# Fitting a nanobody to an anti-anti-sigma factor

How does a binder cover exposed greasy side chains while accommodating the acidic groups among them? That is the problem posed by this site on an anti-anti-sigma factor from Micrococcales. Burying hydrocarbon is generally favorable, but a carboxylate that loses its water needs a polar partner instead.

The binder is a nanobody, with loops CDR1, CDR2 and CDR3 on a supporting framework. All structures and binding outcomes here come from computer prediction, not measurement.

Target, possibly one domain of the protein: MPDANSSGQPSRSAGGGRAETGTVQTLLESAYTRLVLSGEVDVALSEELTEAVAEAEAAGLPVRVDVRHVQFMDSSGIALLARLASRTPGRLTLIRPPDVVRFLLEVTRIGDLVDIVEEEPADQGA

Starting nanobody: DVQLQASGGGSVQAGGSLRLSCVASQNISDFLELGWYRQVPGSQRERVALIQRSYIRYAGSVEGRFTISRDNAKNSIYLQMNNLKPEDSAVYYCRAFKDGDYWGQGTQVTVSS

This is the structural model for those sequences.
């Protein structure tokens, strides 16, 4: 009786799920600074976004921003991307932008400042 | 540079209505985002209502009660607030985004039980 997969587990929430509180995490790696954004990236994250920009700027490395789990973004998130693009070296890389982020990049000029990737390049190490 | 002037706040009993206005110092027809946010002392500002191009989005706590709108001829953004509740009491700020991010000075809304 192979029933472990159905026993006692509720189905996932319907629709796109509930909106999640936004988060930002900064990871300093050897060749680049990684920012991981998730959930609703809006004004409620203003302090965390400001800190993330300051950390990335201080590190002085190229920046990769992972946006795959972003559910919503207002101009706070767009302002973050613009500041990173202007204050960190090289071109800003965005990893796996969902449709909500792609829409904003299309309707703003920020898309001209970033490289979009679905998979990260092999680690350059150098 | 864009200046935003918010007005229309005041005191009202629960169940009442208010209409907020925000006048911009320049044409707003090509702005990418227009919206209203609110803040209670000691908390961060929270999103209330946004227009991103033609898409309108509301916070769940106000959906069905508040309506955001714009009048490009008057360079104005509005927030019609109906069926107000005490938890709607806050300073309300308008926000606009084009090439930069602009905030109004805020207007106080106080809803008494």
């Amino acid at each position: 009786m192979p029933d472990a997969n159905s026993s006692g587990q509720p189905s996932r929430s319907a629709g796109g799920g509930r909106a999640e509180t936004g988060t930002v995490q900064t990871l300093l790696e050897s060749a680049y600074t990684r920012l991981v954004l998730s959930g609703e990236v809006d004004v409620a994250l203003s302090e965390e976004l400001t800190e993330a920009v300051a950390e990335a700027e201080a590190a002085g490395l190229p920046v990769r921003v992972d946006v795959r789990h972003v559910q919503f973004m207002d101009s706070s998130g767009i302002a973050l991307l613009a500041r990173l693009a202007s204050r960190t070296p090289g071109r800003l890389t965005l990893i796996r932008p969902p449709d909500v982020v792609r829409f904003l990049l299309e309707v703003t000029r920020i898309g001209d400042l970033v490289d979009i990737v679905e998979e990260e390049p092999a680690d350059q190490g150098a | 540079d864009v200046q935003l002037q918010a007005s229309g706040g005041g005191s009202v009993q629960a169940g009442g209505s208010l209409r907020l206005s925000c006048v911009a110092s320049q044409n707003i027809s090509d702005f990418l985002e227009l919206g209203w946010y609110r803040q209670v002392p000691g908390s961060q500002r929270e999103r209330v209502a946004l227009i991103q191009r033609s898409y309108i989005r509301y916070a769940g706590s106000v959906e069905g009660r508040f309506t955001i709108s714009r009048d490009n001829a008057k360079n104005s953004i509005y927030l019609q607030m109906n069926n107000l509740k005490p938890e709607d009491s806050a300073v309300y700020y308008c926000r606009a985004f084009k090439d930069g991010d602009y905030w109004g000075q805020g207007t106080q809304v106080t809803v008494s039980s």

Numbering runs sequentially along each chain rather than by an antibody scheme. The target's loops present acidic E40, D42 and D74 alongside V43, F72 and M73. Its helices contribute S75, I78, D99, V100, F103, L104, V107 and T108. Every substitution is in the nanobody, and each mutant is compared with the template, the best design up to that point.

## Around target F72, D74 and S75

Q: Is my colleague right that L50→G binds more poorly than the starting design?

A: Yes, it is predicted to. In CDR2, L50 rests against the ring of target F72. Glycine removes that side chain and loosens the backbone, and the mutant has no reliably modelled placement. Lost hydrophobic contact is a likely cause.

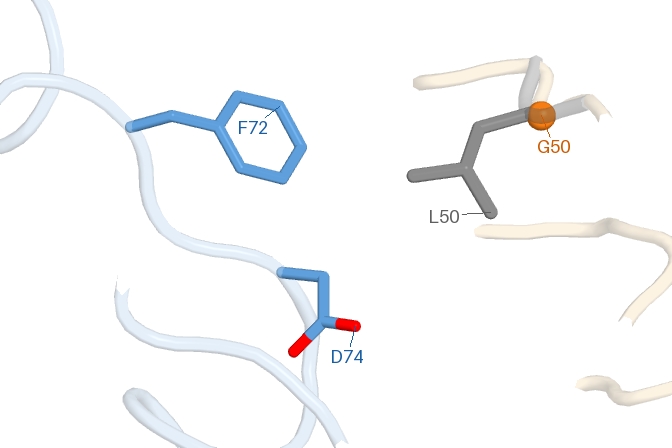
L50→G overlaid on the template's pose near target F72 and D74, with the old side chain gray, the new one orange and target residues blue. In every panel, a dashed line is a polar contact in that particular model; the discussion ignores those that don't recur across predictions.

Q: Does E33→Y/F97→S hold the target more tightly?

A: Seemingly not; its predicted grip loosens. E33 in CDR1 hydrogen-bonds to target S75 and its backbone, despite lying near the like charge of target D74. F97 in CDR3 covers target S75 and I78. The mutant removes a possible repulsion but also an aromatic contact, and its position becomes uncertain. Either substitution could be responsible.

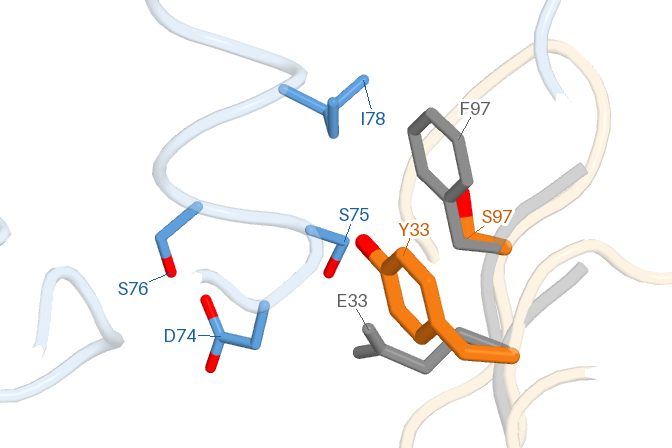
E33→Y/F97→S on the template's pose, with target D74, S75, S76 and I78.

Q: Suppose someone swaps in L50→N. Is that an upgrade?

A: No, a predicted downgrade, with no dependable binding geometry. Asparagine is near leucine in size but offers target F72 a polar amide. Together with the glycine result, this suggests that the position needs nonpolar bulk.

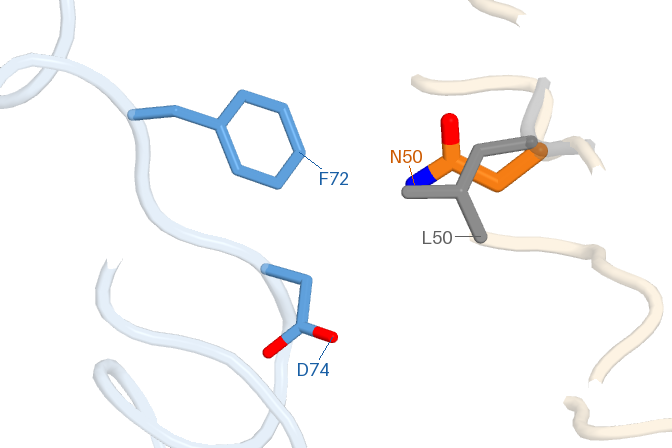
L50→N on the template's pose, with target F72 and D74.

Q: A colleague expects R95→N to weaken binding. Do you agree?

A: Yes, and so does the prediction. R95 in CDR3 forms a salt bridge with target D74 and hydrogen bonds to target S75 and S76. With asparagine, no clear complex emerges, probably because it lacks both the reach and the charge.

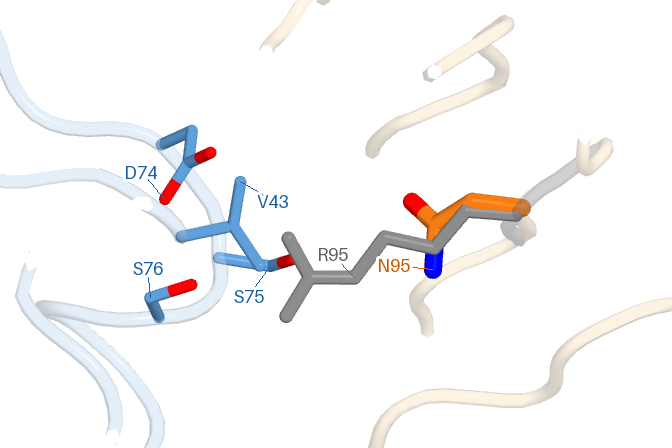
R95→N on the template's pose, with target V43, D74, S75 and S76.

## CDR2 and the surface from target F72 to F103

Q: Does Y55→R tighten the hold?

A: Seemingly yes, by a large predicted margin. Y55 has no consistent partner, whereas R55 forms a salt bridge with target D99 and lies against target F103. Arginine suits an acid beside an aromatic ring, since it has a charged tip and a long, partly nonpolar stem. The nanobody shifts and R95 loses its hydrogen bond to target S76, but this mutant becomes the template.

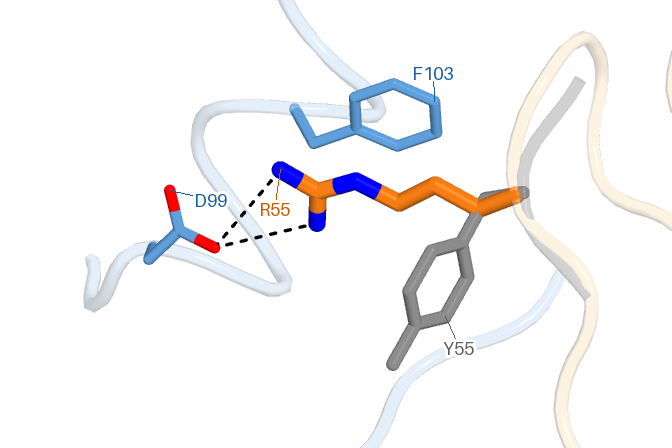
Y55→R with target D99 and F103, the old binder overlaid on the new pose.

Q: Would swapping in R57→N improve binding?

A: Yes, a computed upgrade. Both residues touch target F72, so the local contacts explain little. The nanobody repositions and R95 regains its hydrogen bond to target S76; perhaps the smaller side chain allows better seating. N57 is carried forward.

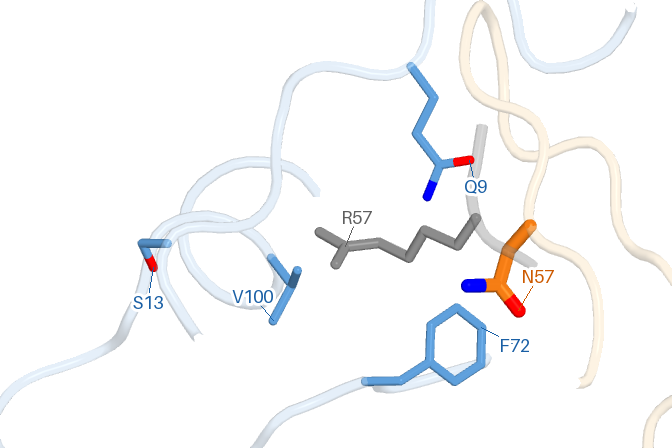
R57→N with target Q9, S13, F72 and V100.

Q: Is it true that R55→E/N57→T binds more poorly?

A: Yes, far more poorly in the prediction. T57 still meets target F72, but E55 keeps neither of arginine's contacts with target D99 and F103. As the pose moves, Q52 leaves target F72 and R95 leaves target S76. Reversing the charge near an aspartate is the likelier culprit, although threonine is not tested alone.

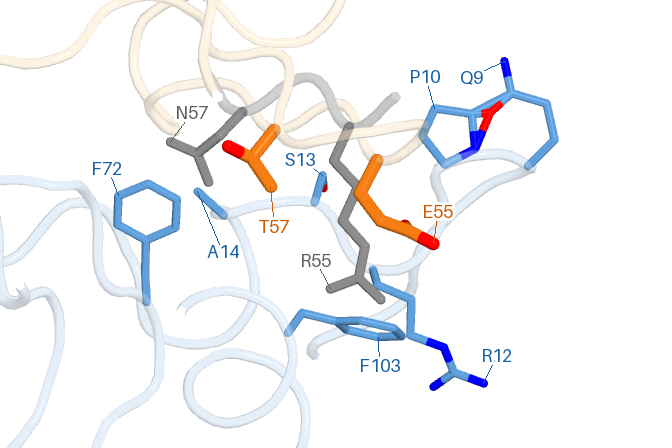
R55→E/N57→T with target residues including R12, F72 and F103.

Q: Does Q52→W grip more firmly?

A: Seemingly yes; predicted binding strengthens. Q52 touches target F72 and hydrogen-bonds to the backbone of target M73. Tryptophan keeps both interactions and extends over target D74, S75, I78, L104 and T108. Its broad ring with an NH donor appears well matched to a greasy patch edged by backbone. W52 joins the template.

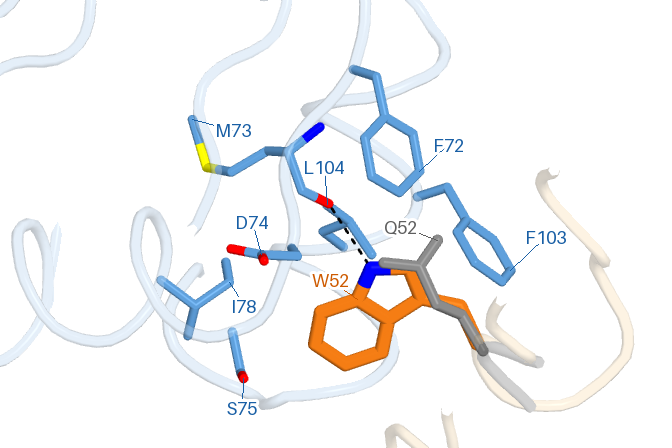
Q52→W with target residues including F72, M73, I78 and L104.

Q: Suppose W52→I goes in. Is that a step up?

A: No, a predicted step down. Of tryptophan's partners, isoleucine retains only target F72, and its side chain cannot hydrogen-bond. E33 gains contact with target S75 and R53 with target F103, without making up the loss. Hydrophobicity alone seems insufficient here.

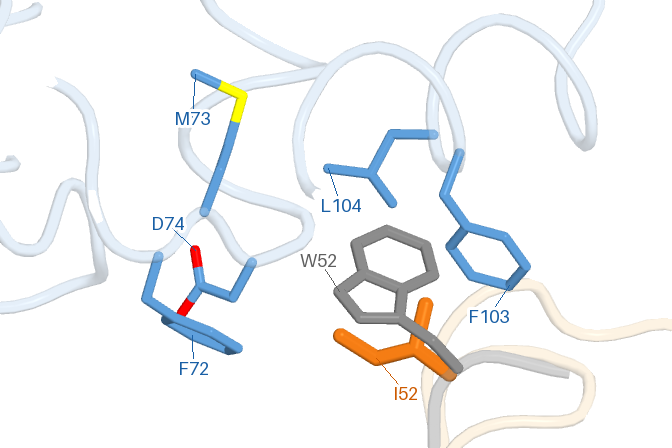
W52→I with target F72, M73, D74, F103 and L104, the old binder overlaid on the new pose.

## CDR3 and CDR2 along the target's loop and helices

Q: My colleague thinks R95→T binds worse than the template. Does it?

A: Yes, the predicted loss is large, and the nanobody finds no convincing placement. Like asparagine, threonine is short and neutral. Being polar is apparently not enough to replace arginine's links to target D74, S75 and S76.

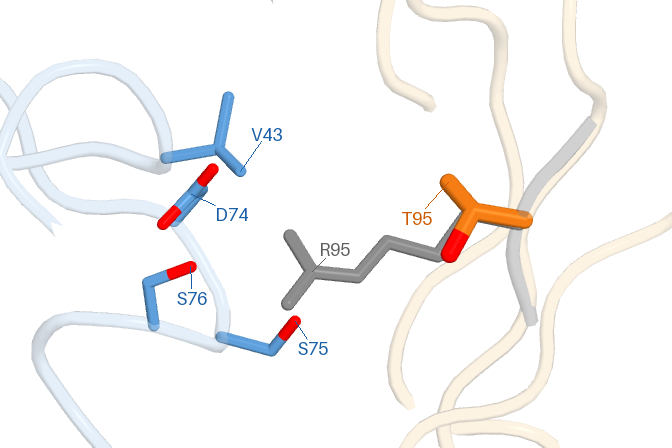
R95→T on the template's pose, with target V43, D74, S75 and S76.

Q: Does N57→P hold on more tightly?

A: Seemingly not; the modelled grip weakens. Proline still touches target F72, but W52 loses both that ring and its hydrogen bond to the target M73 backbone, while gaining target V107. Framework R47 also loses its salt bridge to target D42. Proline's constrained backbone may disturb how neighboring residues are presented.

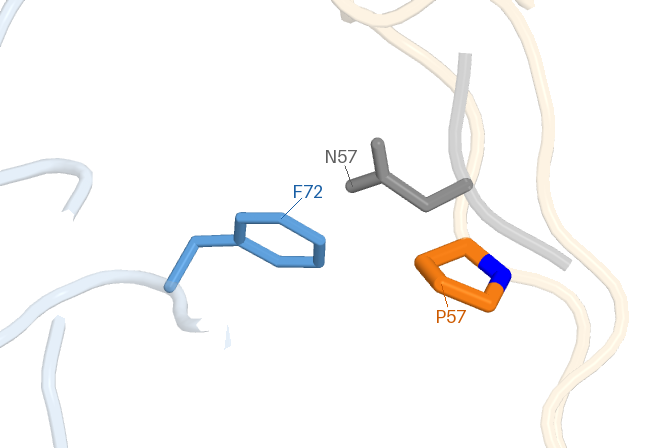
N57→P with target F72.

Q: Would S54→D/R95→K be an upgrade?

A: Yes, in the prediction, and both substitutions enter the template. S54 in CDR2 has no lasting contact, and D54 only grazes target F103. K95 keeps the hydrogen bond to target S75 but gives up arginine's links to target D74 and S76.

The nanobody shifts, bringing L32 against target V107, and E33 and L50 against target D74. E33 loses one hydrogen bond to target S75, and framework W103 leaves target V43. The gain may come from the overall fit, and neither substitution can be credited alone.

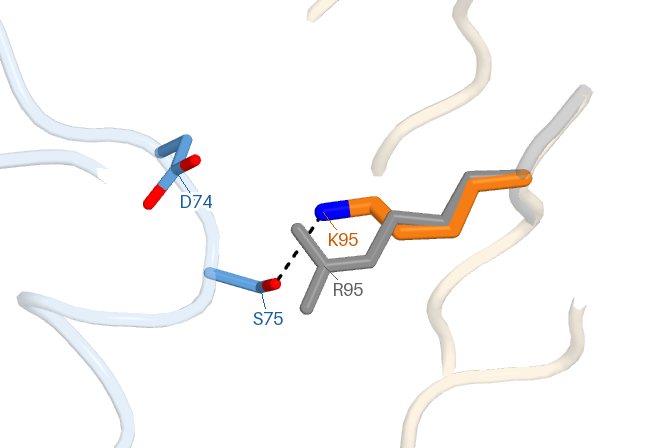
R95→K with target D74 and S75, the old binder overlaid on the new pose.

Q: Is a colleague correct to expect poorer binding from F97→V?

A: Yes, it is computed to be much poorer. F97 lies on target S75, while the shorter valine has no stable contact. The pose changes, E33 and L50 come off target D74, and W52 loses its hydrogen bond to the target M73 backbone. The ring may brace the wider interface, which also fits the earlier mutant containing S97.

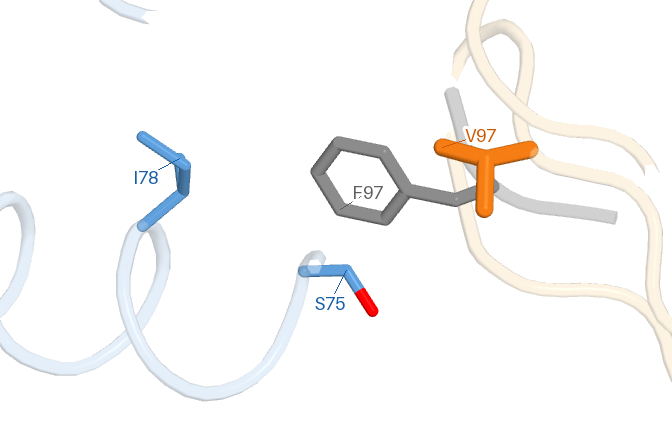
F97→V with target S75 and I78.

## The helical face at target D99, F103 and V107

Q: Does R53→T/R55→Q give a tighter hold?

A: Seemingly not; the predicted hold is far looser. R53 in CDR2 spans target F103 and V107, but threonine reaches only V107. Q55 stays on target F103 without the salt bridge to target D99. In the shifted pose, L32 loses target V107 and E33 loses target D74. Two positive charges disappear together, so their contributions cannot be separated.

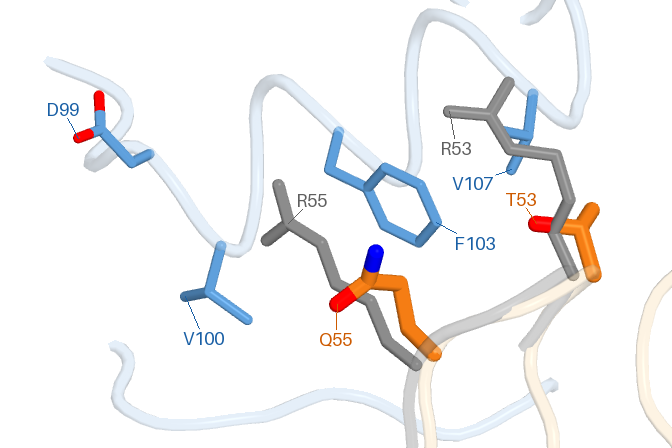
R53→T/R55→Q with target D99, V100, F103 and V107.

Q: Suppose the only substitution is R53→M. Does that help?

A: No, it is a steep predicted downgrade, leaving the complex poorly defined. Methionine looks suited to the nonpolar target F103 and V107, and R53 has no salt bridge to lose, so the contacts do not explain this. Positive charge may matter through attraction to the aromatic ring or to the generally acidic target.

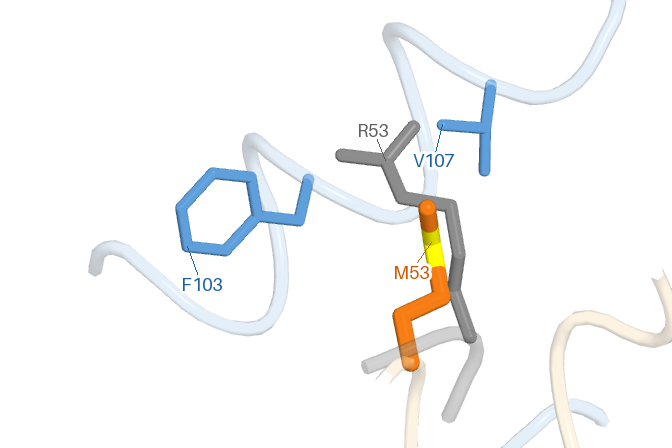
R53→M with target F103 and V107.

## Positions 95, 53, 33 and 52 around target S75 and V107

Q: Is it true, as my colleague suspects, that K95→W binds more weakly?

A: Yes, it is expected to bind far more weakly, and no pose stands out. A rigid, neutral ring replaces the flexible amine that hydrogen-bonds to target S75. Given the asparagine and threonine results, this position seems to need length combined with positive charge.

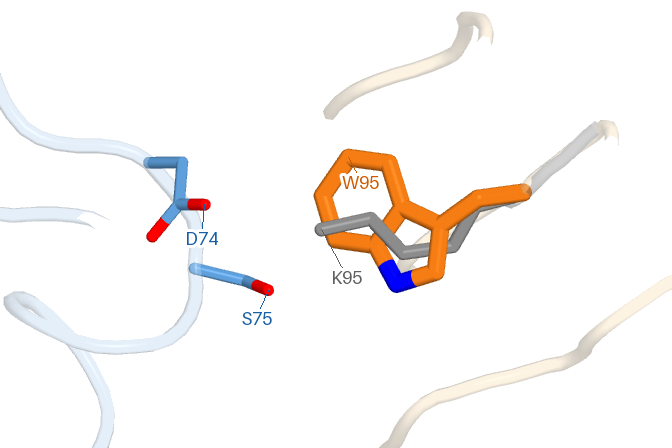
K95→W on the template's pose, with target D74 and S75.

Q: Does R53→K hold on more firmly?

A: Seemingly not; its predicted grip stays similar, and the template keeps arginine. Lysine preserves the contacts with target F103 and V107, although the nanobody moves and L32 loses target V107. Since methionine does not serve, a long cationic side chain is probably what counts.

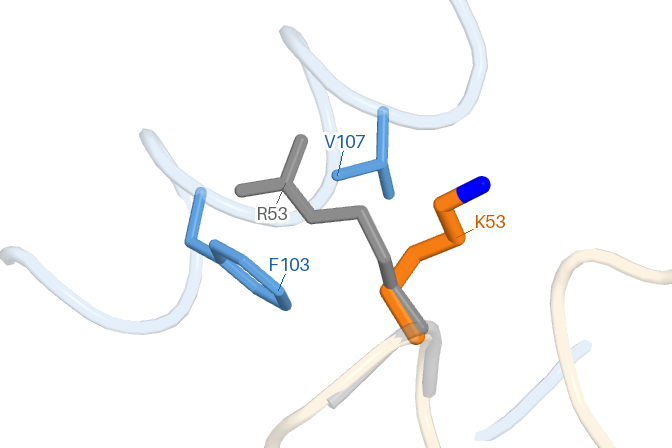
R53→K with target F103 and V107.

Q: Would swapping in E33→R be an upgrade?

A: No, a large computed downgrade, without a trustworthy pose. A cation near target D74 sounds attractive, but E33 fits against that residue and hydrogen-bonds to the backbone of target S75. Arginine cannot accept such a bond from a backbone NH and may crowd the space. Bulk could likewise hinder the earlier Y33.

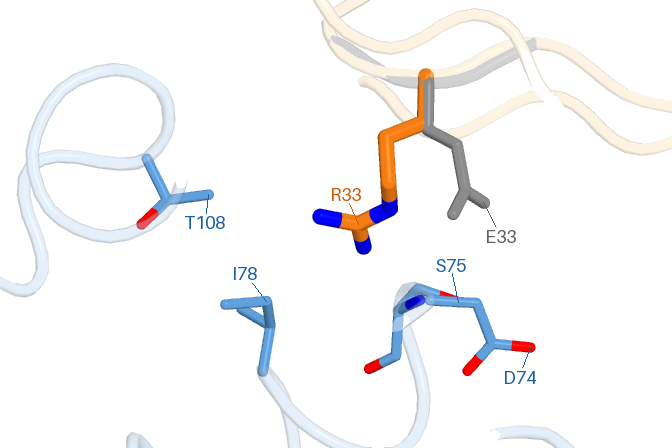
E33→R on the template's pose, with target D74, S75, I78 and T108.

Q: My colleague thinks W52→I weakens the current template, with its D54 and K95. Is that so?

A: Yes, binding is predicted to fall here too. Isoleucine again touches only target F72, giving up the broad coverage and the hydrogen bond to the target M73 backbone. As the pose adjusts, E33 gains a hydrogen bond to target S75 but leaves target D74, and D101 in CDR3 loses its bond to target S75. Tryptophan's advantage holds in both settings.

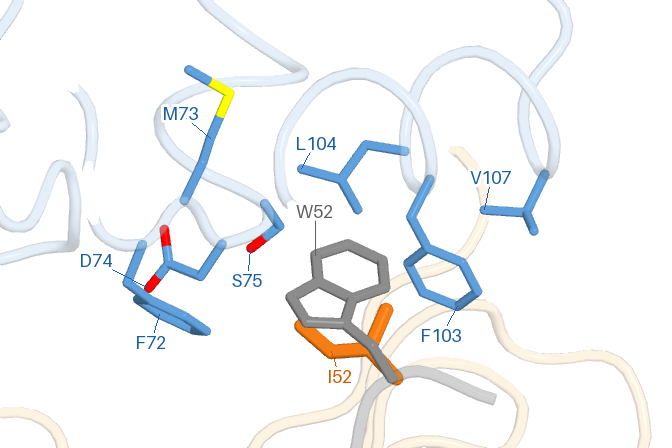
W52→I with target residues including F72, M73, S75 and L104.

## The whole interface

The best design carries Q52→W/S54→D/Y55→R/R57→N/R95→K. It is predicted to bind far better than the starting nanobody, with a confidently modelled interface.

Its sequence: DVQLQASGGGSVQAGGSLRLSCVASQNISDFLELGWYRQVPGSQRERVALIWRDRINYAGSVEGRFTISRDNAKNSIYLQMNNLKPEDSAVYYCKAFKDGDYWGQGTQVTVSS

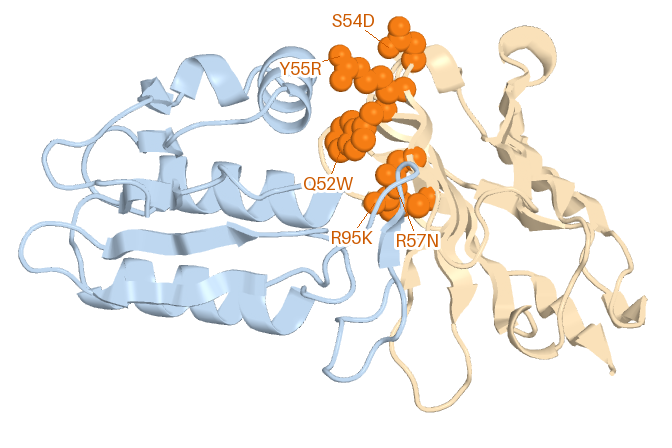
The final complex, with the target pale blue, the binder pale orange and side chains that differ from the start as orange spheres.

What does this target want from a binder? The predictions favor tryptophan at binder position 52, covering the patch from target F72 to L104 and T108 while hydrogen-bonding to the target M73 backbone. They favor arginine at 55 for target D99 and F103, and arginine or lysine at 53 across target F103 and V107.

Near target F72, they favor nonpolar leucine at 50 and asparagine at 57. Around target D74 and S75, they favor glutamate at 33, an aromatic ring at 97 and a long cation at 95, where lysine is tested only alongside D54. Binder L32, Y37 and R47 also contact the target, R47 through salt bridges to target E40 and D42, but their importance is untested.

The predictions argue against shrinking 50, 52 or 97, making 50 polar, removing positive charge from 53, 55 or 95, and placing proline at 57 or arginine at 33. Matching charges appears to help only where the side chain also fits the space and preserves the hydrogen bonds around it.